The binder covers an acidic surface of the Halobacterial output domain-containing protein from a Chloroflexota bacterium, made up of a helical face, a loop and an adjoining strand. It is a nanobody, and residues are numbered sequentially along each chain rather than by an antibody scheme. Every structure and every effect on binding here is computed by a structure prediction model, not measured.

Target sequence: MFHYERESRTTHSECYVVENESGSRARVDLHYASPLVYATLCVPESWAEEDVQDVIADVDDRYALTADPLRDDLIVTVWRGQEVGVYSQEDGGADD

Starting nanobody: QVQLVESGGGLVQAGGSLRLSCAASGATNNLRSMTWFRQAPGKEREFVAAVSRSGDETTYLPSVKGRFTISRDNAKNTVYLQMSSLKPEDTAVYYCGGRILLDGEQTYMRWYWGQGTQVTVSS

In the starting model, CDR1 and CDR2 meet the target's helical face, framework residues F37 and F47 cover target L65, P69 and L70, and CDR3 pairs its backbone with the target strand at L74 and V76. Each candidate is compared with the parent sequence, the best design up to that point, and a mutation is carried forward only if it ranks better.

## Candidate 1: M109I

M109 in CDR3 lies against target I56, D60 and L74, and its backbone hydrogen-bonds to that of L74. Isoleucine here is predicted to weaken binding. The complex is not modelled with confidence, so there are no new contacts to read; branching close to the backbone may be awkward in this parent.

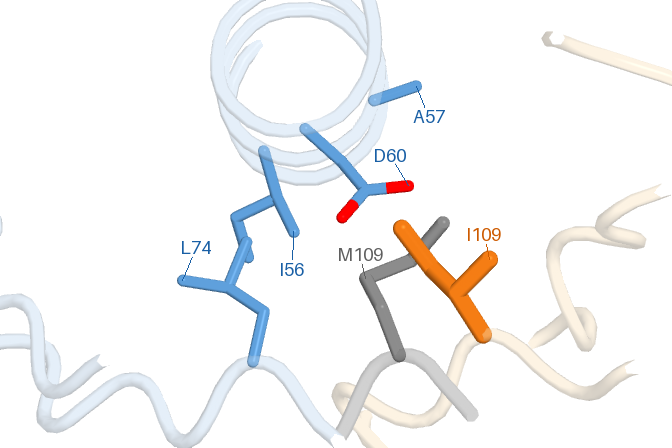
M109I beside target I56, A57, D60 and L74, with the old side chain in gray, the new one in orange and target residues in blue. In every panel, a dashed line is a polar contact in that particular model; the discussion ignores those that don't recur across predictions.

## Candidate 2: R110W

The next CDR3 residue, R110, rests on target D73 and forms a salt bridge with it. With tryptophan, predicted affinity falls, and no reliable pose emerges. An indole offers surface for packing but no charge, so losing the ion pair is the likely cost.

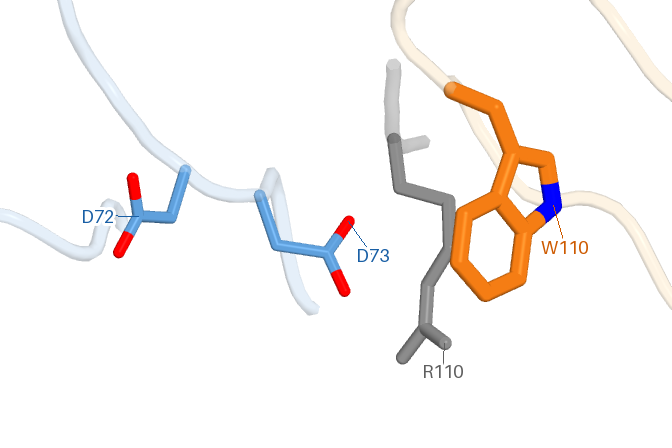
R110W with target D72 and D73.

## Candidate 3: S52K

S52 in CDR2 only grazes target D61. The lysine variant ranks far worse, and its placement on the target is uncertain. A positive charge might seem to suit this acidic helix, but there may be too little room for such a long side chain.

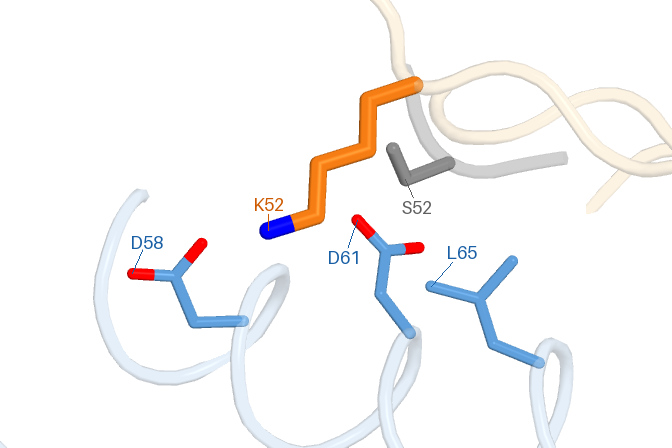
S52K near target D58, D61 and L65.

## Candidate 4: R99F

R99 in CDR3 forms a salt bridge with target D60 and a hydrogen bond to the backbone of target D72, while sitting near the like charge of target R71. Phenylalanine is predicted to weaken binding sharply. There is no trustworthy pose to inspect, but the ring can make neither polar interaction, which probably outweighs any relief from repulsion.

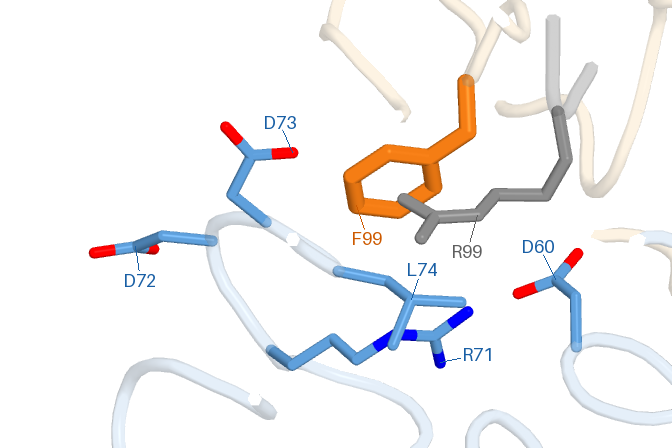
R99F among target D60, R71, D72, D73 and L74.

## Candidate 5: R110N

This mutation puts a short, neutral amide in place of the arginine that pairs with target D73. The result is expected to be a much weaker binder, and the model cannot place it confidently. Polarity alone seems no substitute for the reach and charge of arginine, just as bulk alone is not.

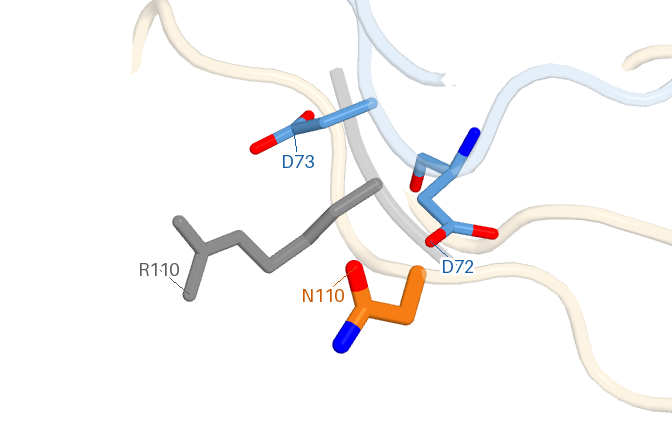
R110N beside target D72 and D73.

## Candidate 6: R99H

Histidine replaces the arginine that links target D60 and the backbone of target D72. Predicted affinity drops, and the binding geometry is left unresolved. Histidine can hydrogen-bond, but it is shorter and mostly uncharged at neutral pH, so it is unlikely to reproduce the salt bridge.

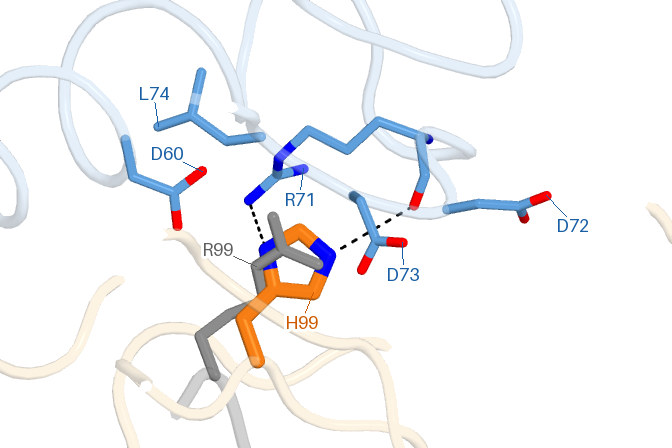
R99H with target D60 and R71 through L74.

## Candidate 7: A50Y

A50 in CDR2 makes only glancing contact with target L65. Tyrosine leaves the ranking about where it is. The new ring packs against target L65 and the tyrosine hydrogen-bonds to target D61, but the salt bridge from binder E57 to target R62 disappears. Gain and loss may simply cancel, and alanine stays.

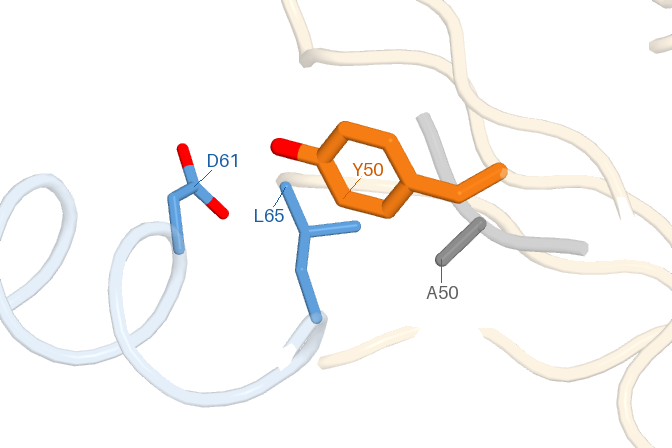
A50Y next to target D61 and L65.

## Candidate 8: S33D

S33 in CDR1 hydrogen-bonds to target D61. Aspartate is predicted to weaken binding greatly and yields no dependable model of the complex. The likely trouble is electrostatic, since a hydroxyl that can donate to a carboxylate becomes another carboxylate, close to target D60 and D61.

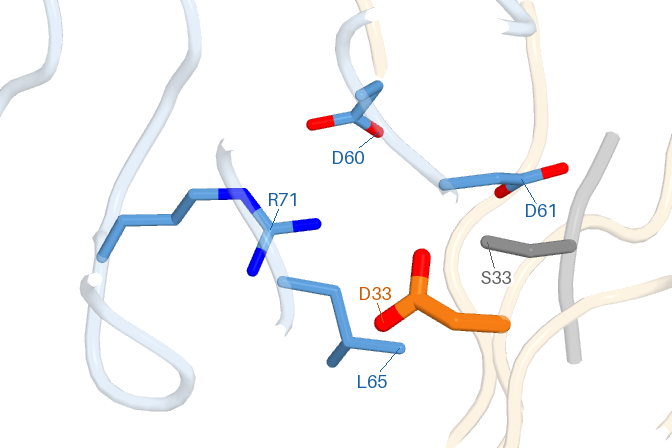
S33D near target D60, D61, L65 and R71.

## Candidate 9: L101N

L101 in CDR3 leans on Q53 of the target helix. Predicted affinity falls steeply with asparagine, and the pose is too uncertain to interpret. Although glutamine has a polar tip, its methylene groups offer a nonpolar surface that leucine probably covers better than a small amide can.

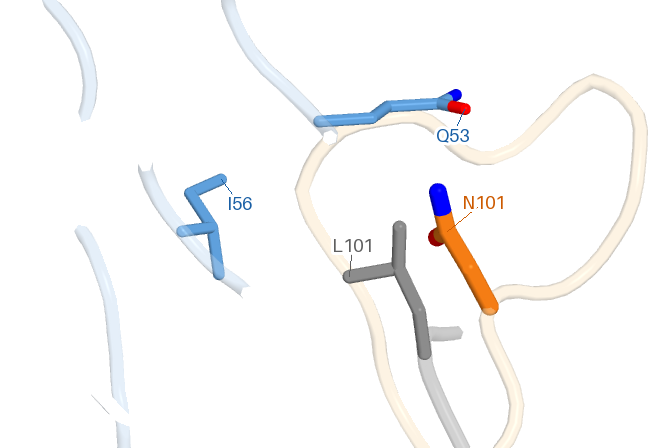
L101N with target Q53 and I56.

## Candidate 10: R99Y

Tyrosine takes the place of R99, the salt-bridge partner of target D60. This candidate ranks far worse, again without a credible pose. All the ring-bearing replacements tried here lose ground, which suggests that the site needs a long, flexible cation.

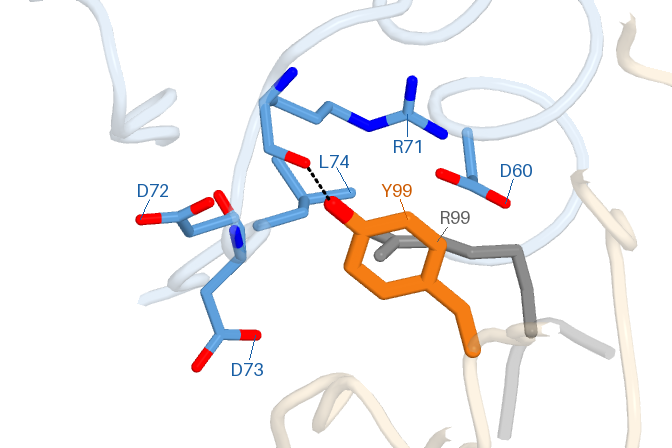
R99Y among target D60, R71, D72, D73 and L74.

## Candidate 11: L102Y

L102 in CDR3 has no persistent contact with the target. Tyrosine is predicted to strengthen binding, and L102Y enters the parent sequence. The new residue has no persistent contact either, so the contacts do not explain the gain. An effect on the conformation of CDR3 is possible.

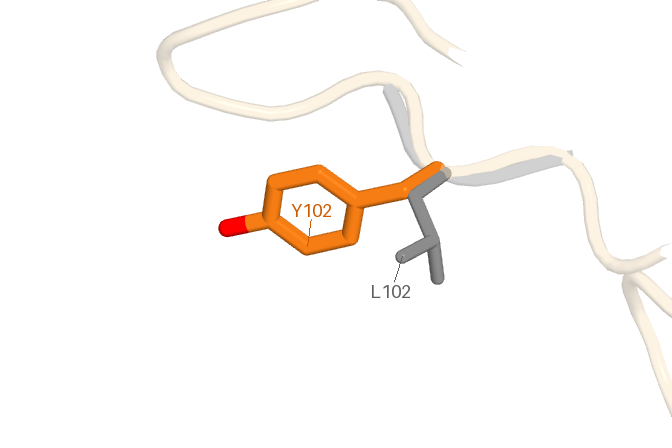
L102Y, with no target residue close enough to be drawn.

## Candidate 12: E57W

E57 in CDR2 forms a salt bridge with target R62. On the L102Y parent, tryptophan gives what is expected to be a much weaker binder. The indole lies against target R62, while binder R99 loses its hydrogen bond to the target D72 backbone. Binder D103 loses both its hydrogen bond to target Q53 and its unfavorable proximity to target E49. In this pose, the new packing apparently fails to repay the lost ion pair and the disturbance to CDR3.

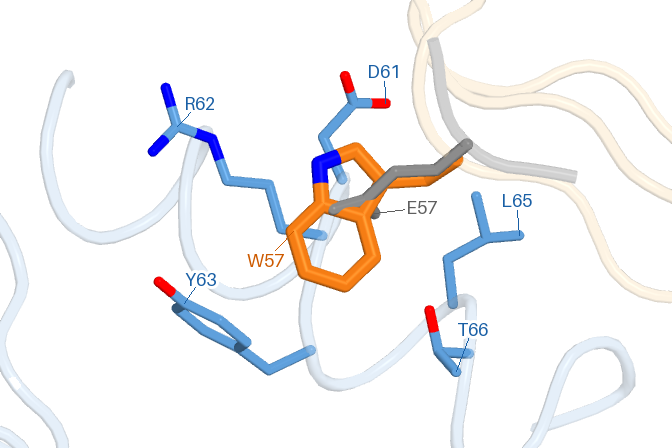
E57W, with the old binder laid onto the new pose, near target D61, R62, Y63, L65 and T66.

## Candidate 13: W111Q

W111 in CDR3 hydrogen-bonds to the backbone of target R71. With glutamine, predicted affinity rises markedly, and the parent sequence becomes L102Y/W111Q.

Q111 makes a backbone-to-backbone hydrogen bond with target D72, whose backbone no longer bonds to binder R99. New packing appears elsewhere: binder T35 on target L65, binder F37 on target P69, and binder R45 on target L70. Since the new bond uses the main chain, the benefit plausibly comes from removing bulk and letting the framework settle against the target loop.

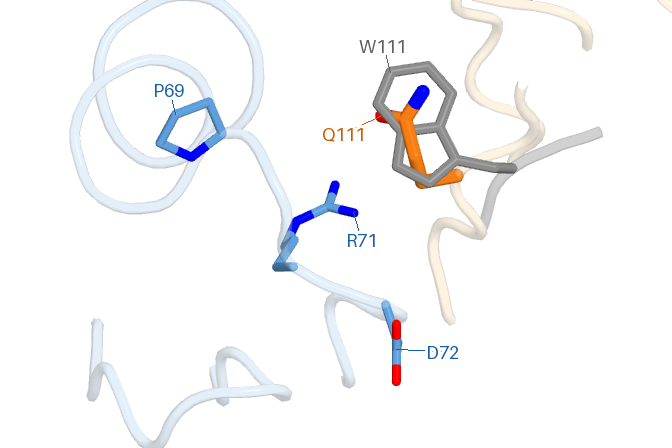
W111Q beside target P69, R71 and D72.

## Candidate 14: M109I

In the L102Y/W111Q parent, M109 touches target A57 and L74 and pairs with the L74 backbone. Isoleucine leaves predicted affinity essentially unchanged and is not adopted. It preserves the backbone bond and packs against target I56, D60 and L74, while binder T35 loses contact with target L65. The mutation that is costly in the starting design is tolerated here, perhaps because the rest of the interface is better seated.

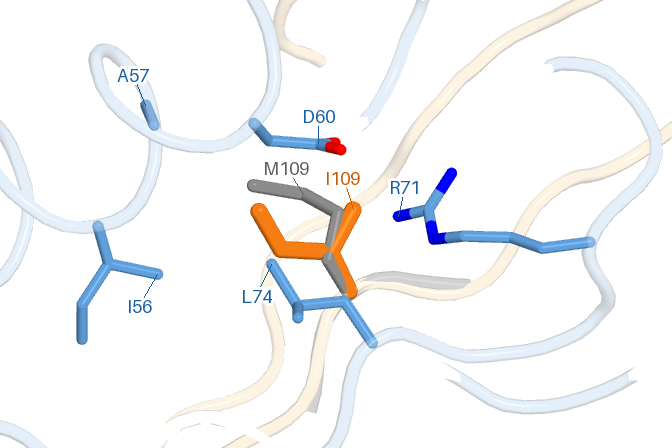
M109I among target I56, A57, D60, R71 and L74.

## Candidate 15: L101N

L101 still rests against target Q53 in this parent. The asparagine variant ranks far worse. N101 hydrogen-bonds to target Q53, binder R99 gains bonds to the backbones of target R71 and D72, and binder T107 reaches target I56. However, binder T35 and R99 come away from target L65, and binder R45 from target L70. The added hydrogen bonds seem poor compensation for lost packing, possibly because polar groups must give up water to form them.

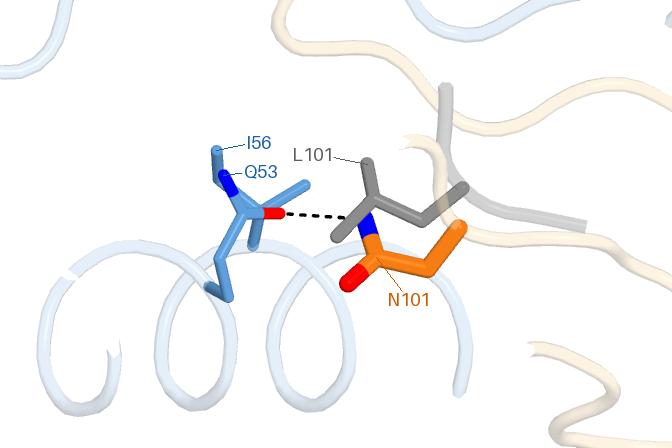
L101N beside target Q53 and I56.

## Candidate 16: E57W

E57 remains paired with target R62 in the L102Y/W111Q parent. Here tryptophan is predicted to strengthen binding, and the parent sequence becomes E57W/L102Y/W111Q.

The indole now lies on target D61 and L65 rather than R62, and binder T35 and R99 lose their contacts with L65. Covering that leucine with a broad ring may be worth more than the salt bridge. This candidate differs from candidate 12 only by W111Q, so that mutation changes the predicted value of W57, probably by altering how the nanobody sits.

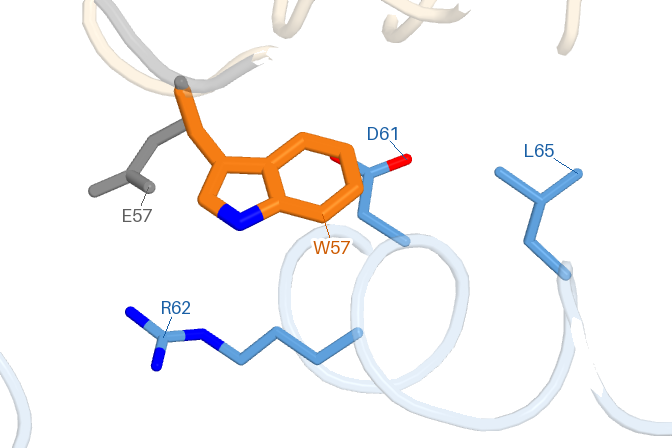
E57W with target D61, R62 and L65.

## Candidate 17: T59I

T59 in CDR2 just brushes target L65. With isoleucine the design ranks about the same, so threonine is retained. I59 only skims target L65 and T66, although binder R99 gains packing on target L65 and binder M109 on target D60. The position is probably too peripheral for extra hydrophobicity to matter.

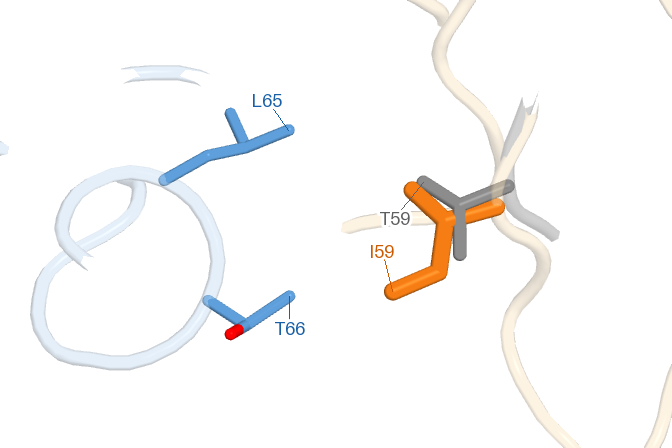
T59I near target L65 and T66.

## Candidate 18: M109I

M109 now contacts target A57 and L74, with backbone hydrogen bonds to target R71 and L74. Predicted affinity holds roughly steady with isoleucine, and methionine stays. I109 packs against target I56, D60 and L74, keeping the bond to L74 but not the one to R71. Binder A50 and R99 gain contact with target L65, and binder L101 with target I56. These look like comparable ways of covering the same patch.

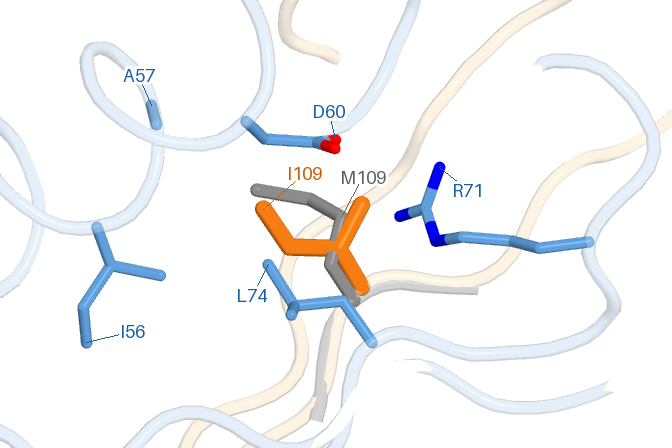
M109I with target I56, A57, D60, R71 and L74.

## Candidate 19: L101N

In the E57W/L102Y/W111Q parent, L101 again packs against target Q53. Asparagine is predicted to weaken binding severely. N101 hydrogen-bonds to Q53, but binder R32 and D103 lose their own bonds to that glutamine, and R32 also stops packing on it. New contacts from binder R99 to target R71 and from binder M109 to target I56 do not make up the difference. A large loss in every parent tested suggests that leucine's nonpolar packing supports the surrounding interface.

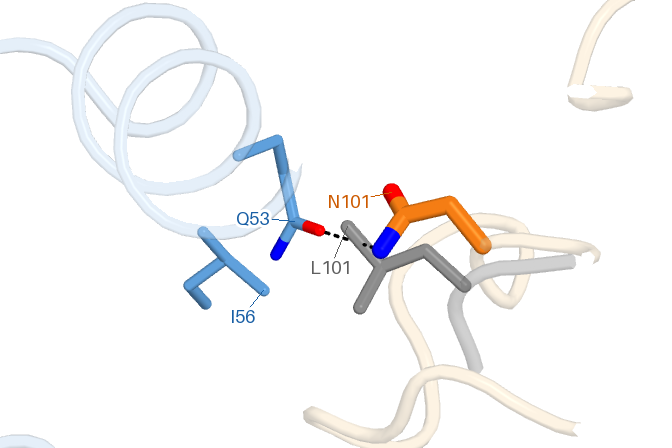
L101N next to target Q53 and I56.

## The resulting design

The best design is E57W/L102Y/W111Q. It ranks far better than the starting nanobody, and its interface is predicted with confidence.

Final sequence: QVQLVESGGGLVQAGGSLRLSCAASGATNNLRSMTWFRQAPGKEREFVAAVSRSGDWTTYLPSVKGRFTISRDNAKNTVYLQMSSLKPEDTAVYYCGGRILYDGEQTYMRQYWGQGTQVTVSS

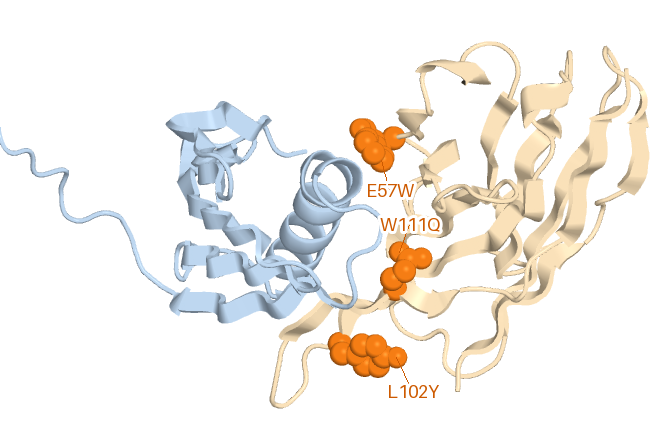
The whole final complex, with the target in pale blue, the binder in pale orange and the side chains of E57W/L102Y/W111Q as orange spheres.

## What this target wants

The predictions favor positive charges and hydrogen-bond donors placed precisely against the target's aspartates. Binder R99 pairs with target D60 and binder R110 with target D73, and every replacement tried at either position ranks worse. Binder S33 offers a small, neutral partner to target D61. Binder R32 also pairs with target D54, though no mutation tests it.

They also favor nonpolar packing around these polar anchors: leucine at binder 101 against target Q53, and methionine at binder 109 against target L74, with isoleucine comparable in the later parents. The models retain CDR3's backbone pairing with the target strand, while framework F37, R45, F47 and W113 cover target L65, P69 and L70. Glutamine is strongly preferred to tryptophan at binder 111, and with it in place, tryptophan at binder 57 is favored against target D61 and L65. Tyrosine at binder 102 helps for reasons the contacts do not reveal.

The predictions argue against an acid at binder 33, a lysine at 52, rings in place of the arginines at 99 and 110, and trading the packing of L101 for a hydrogen bond. They also caution against judging a mutation on a single parent, since tryptophan at binder 57 is a predicted liability without W111Q and an asset with it.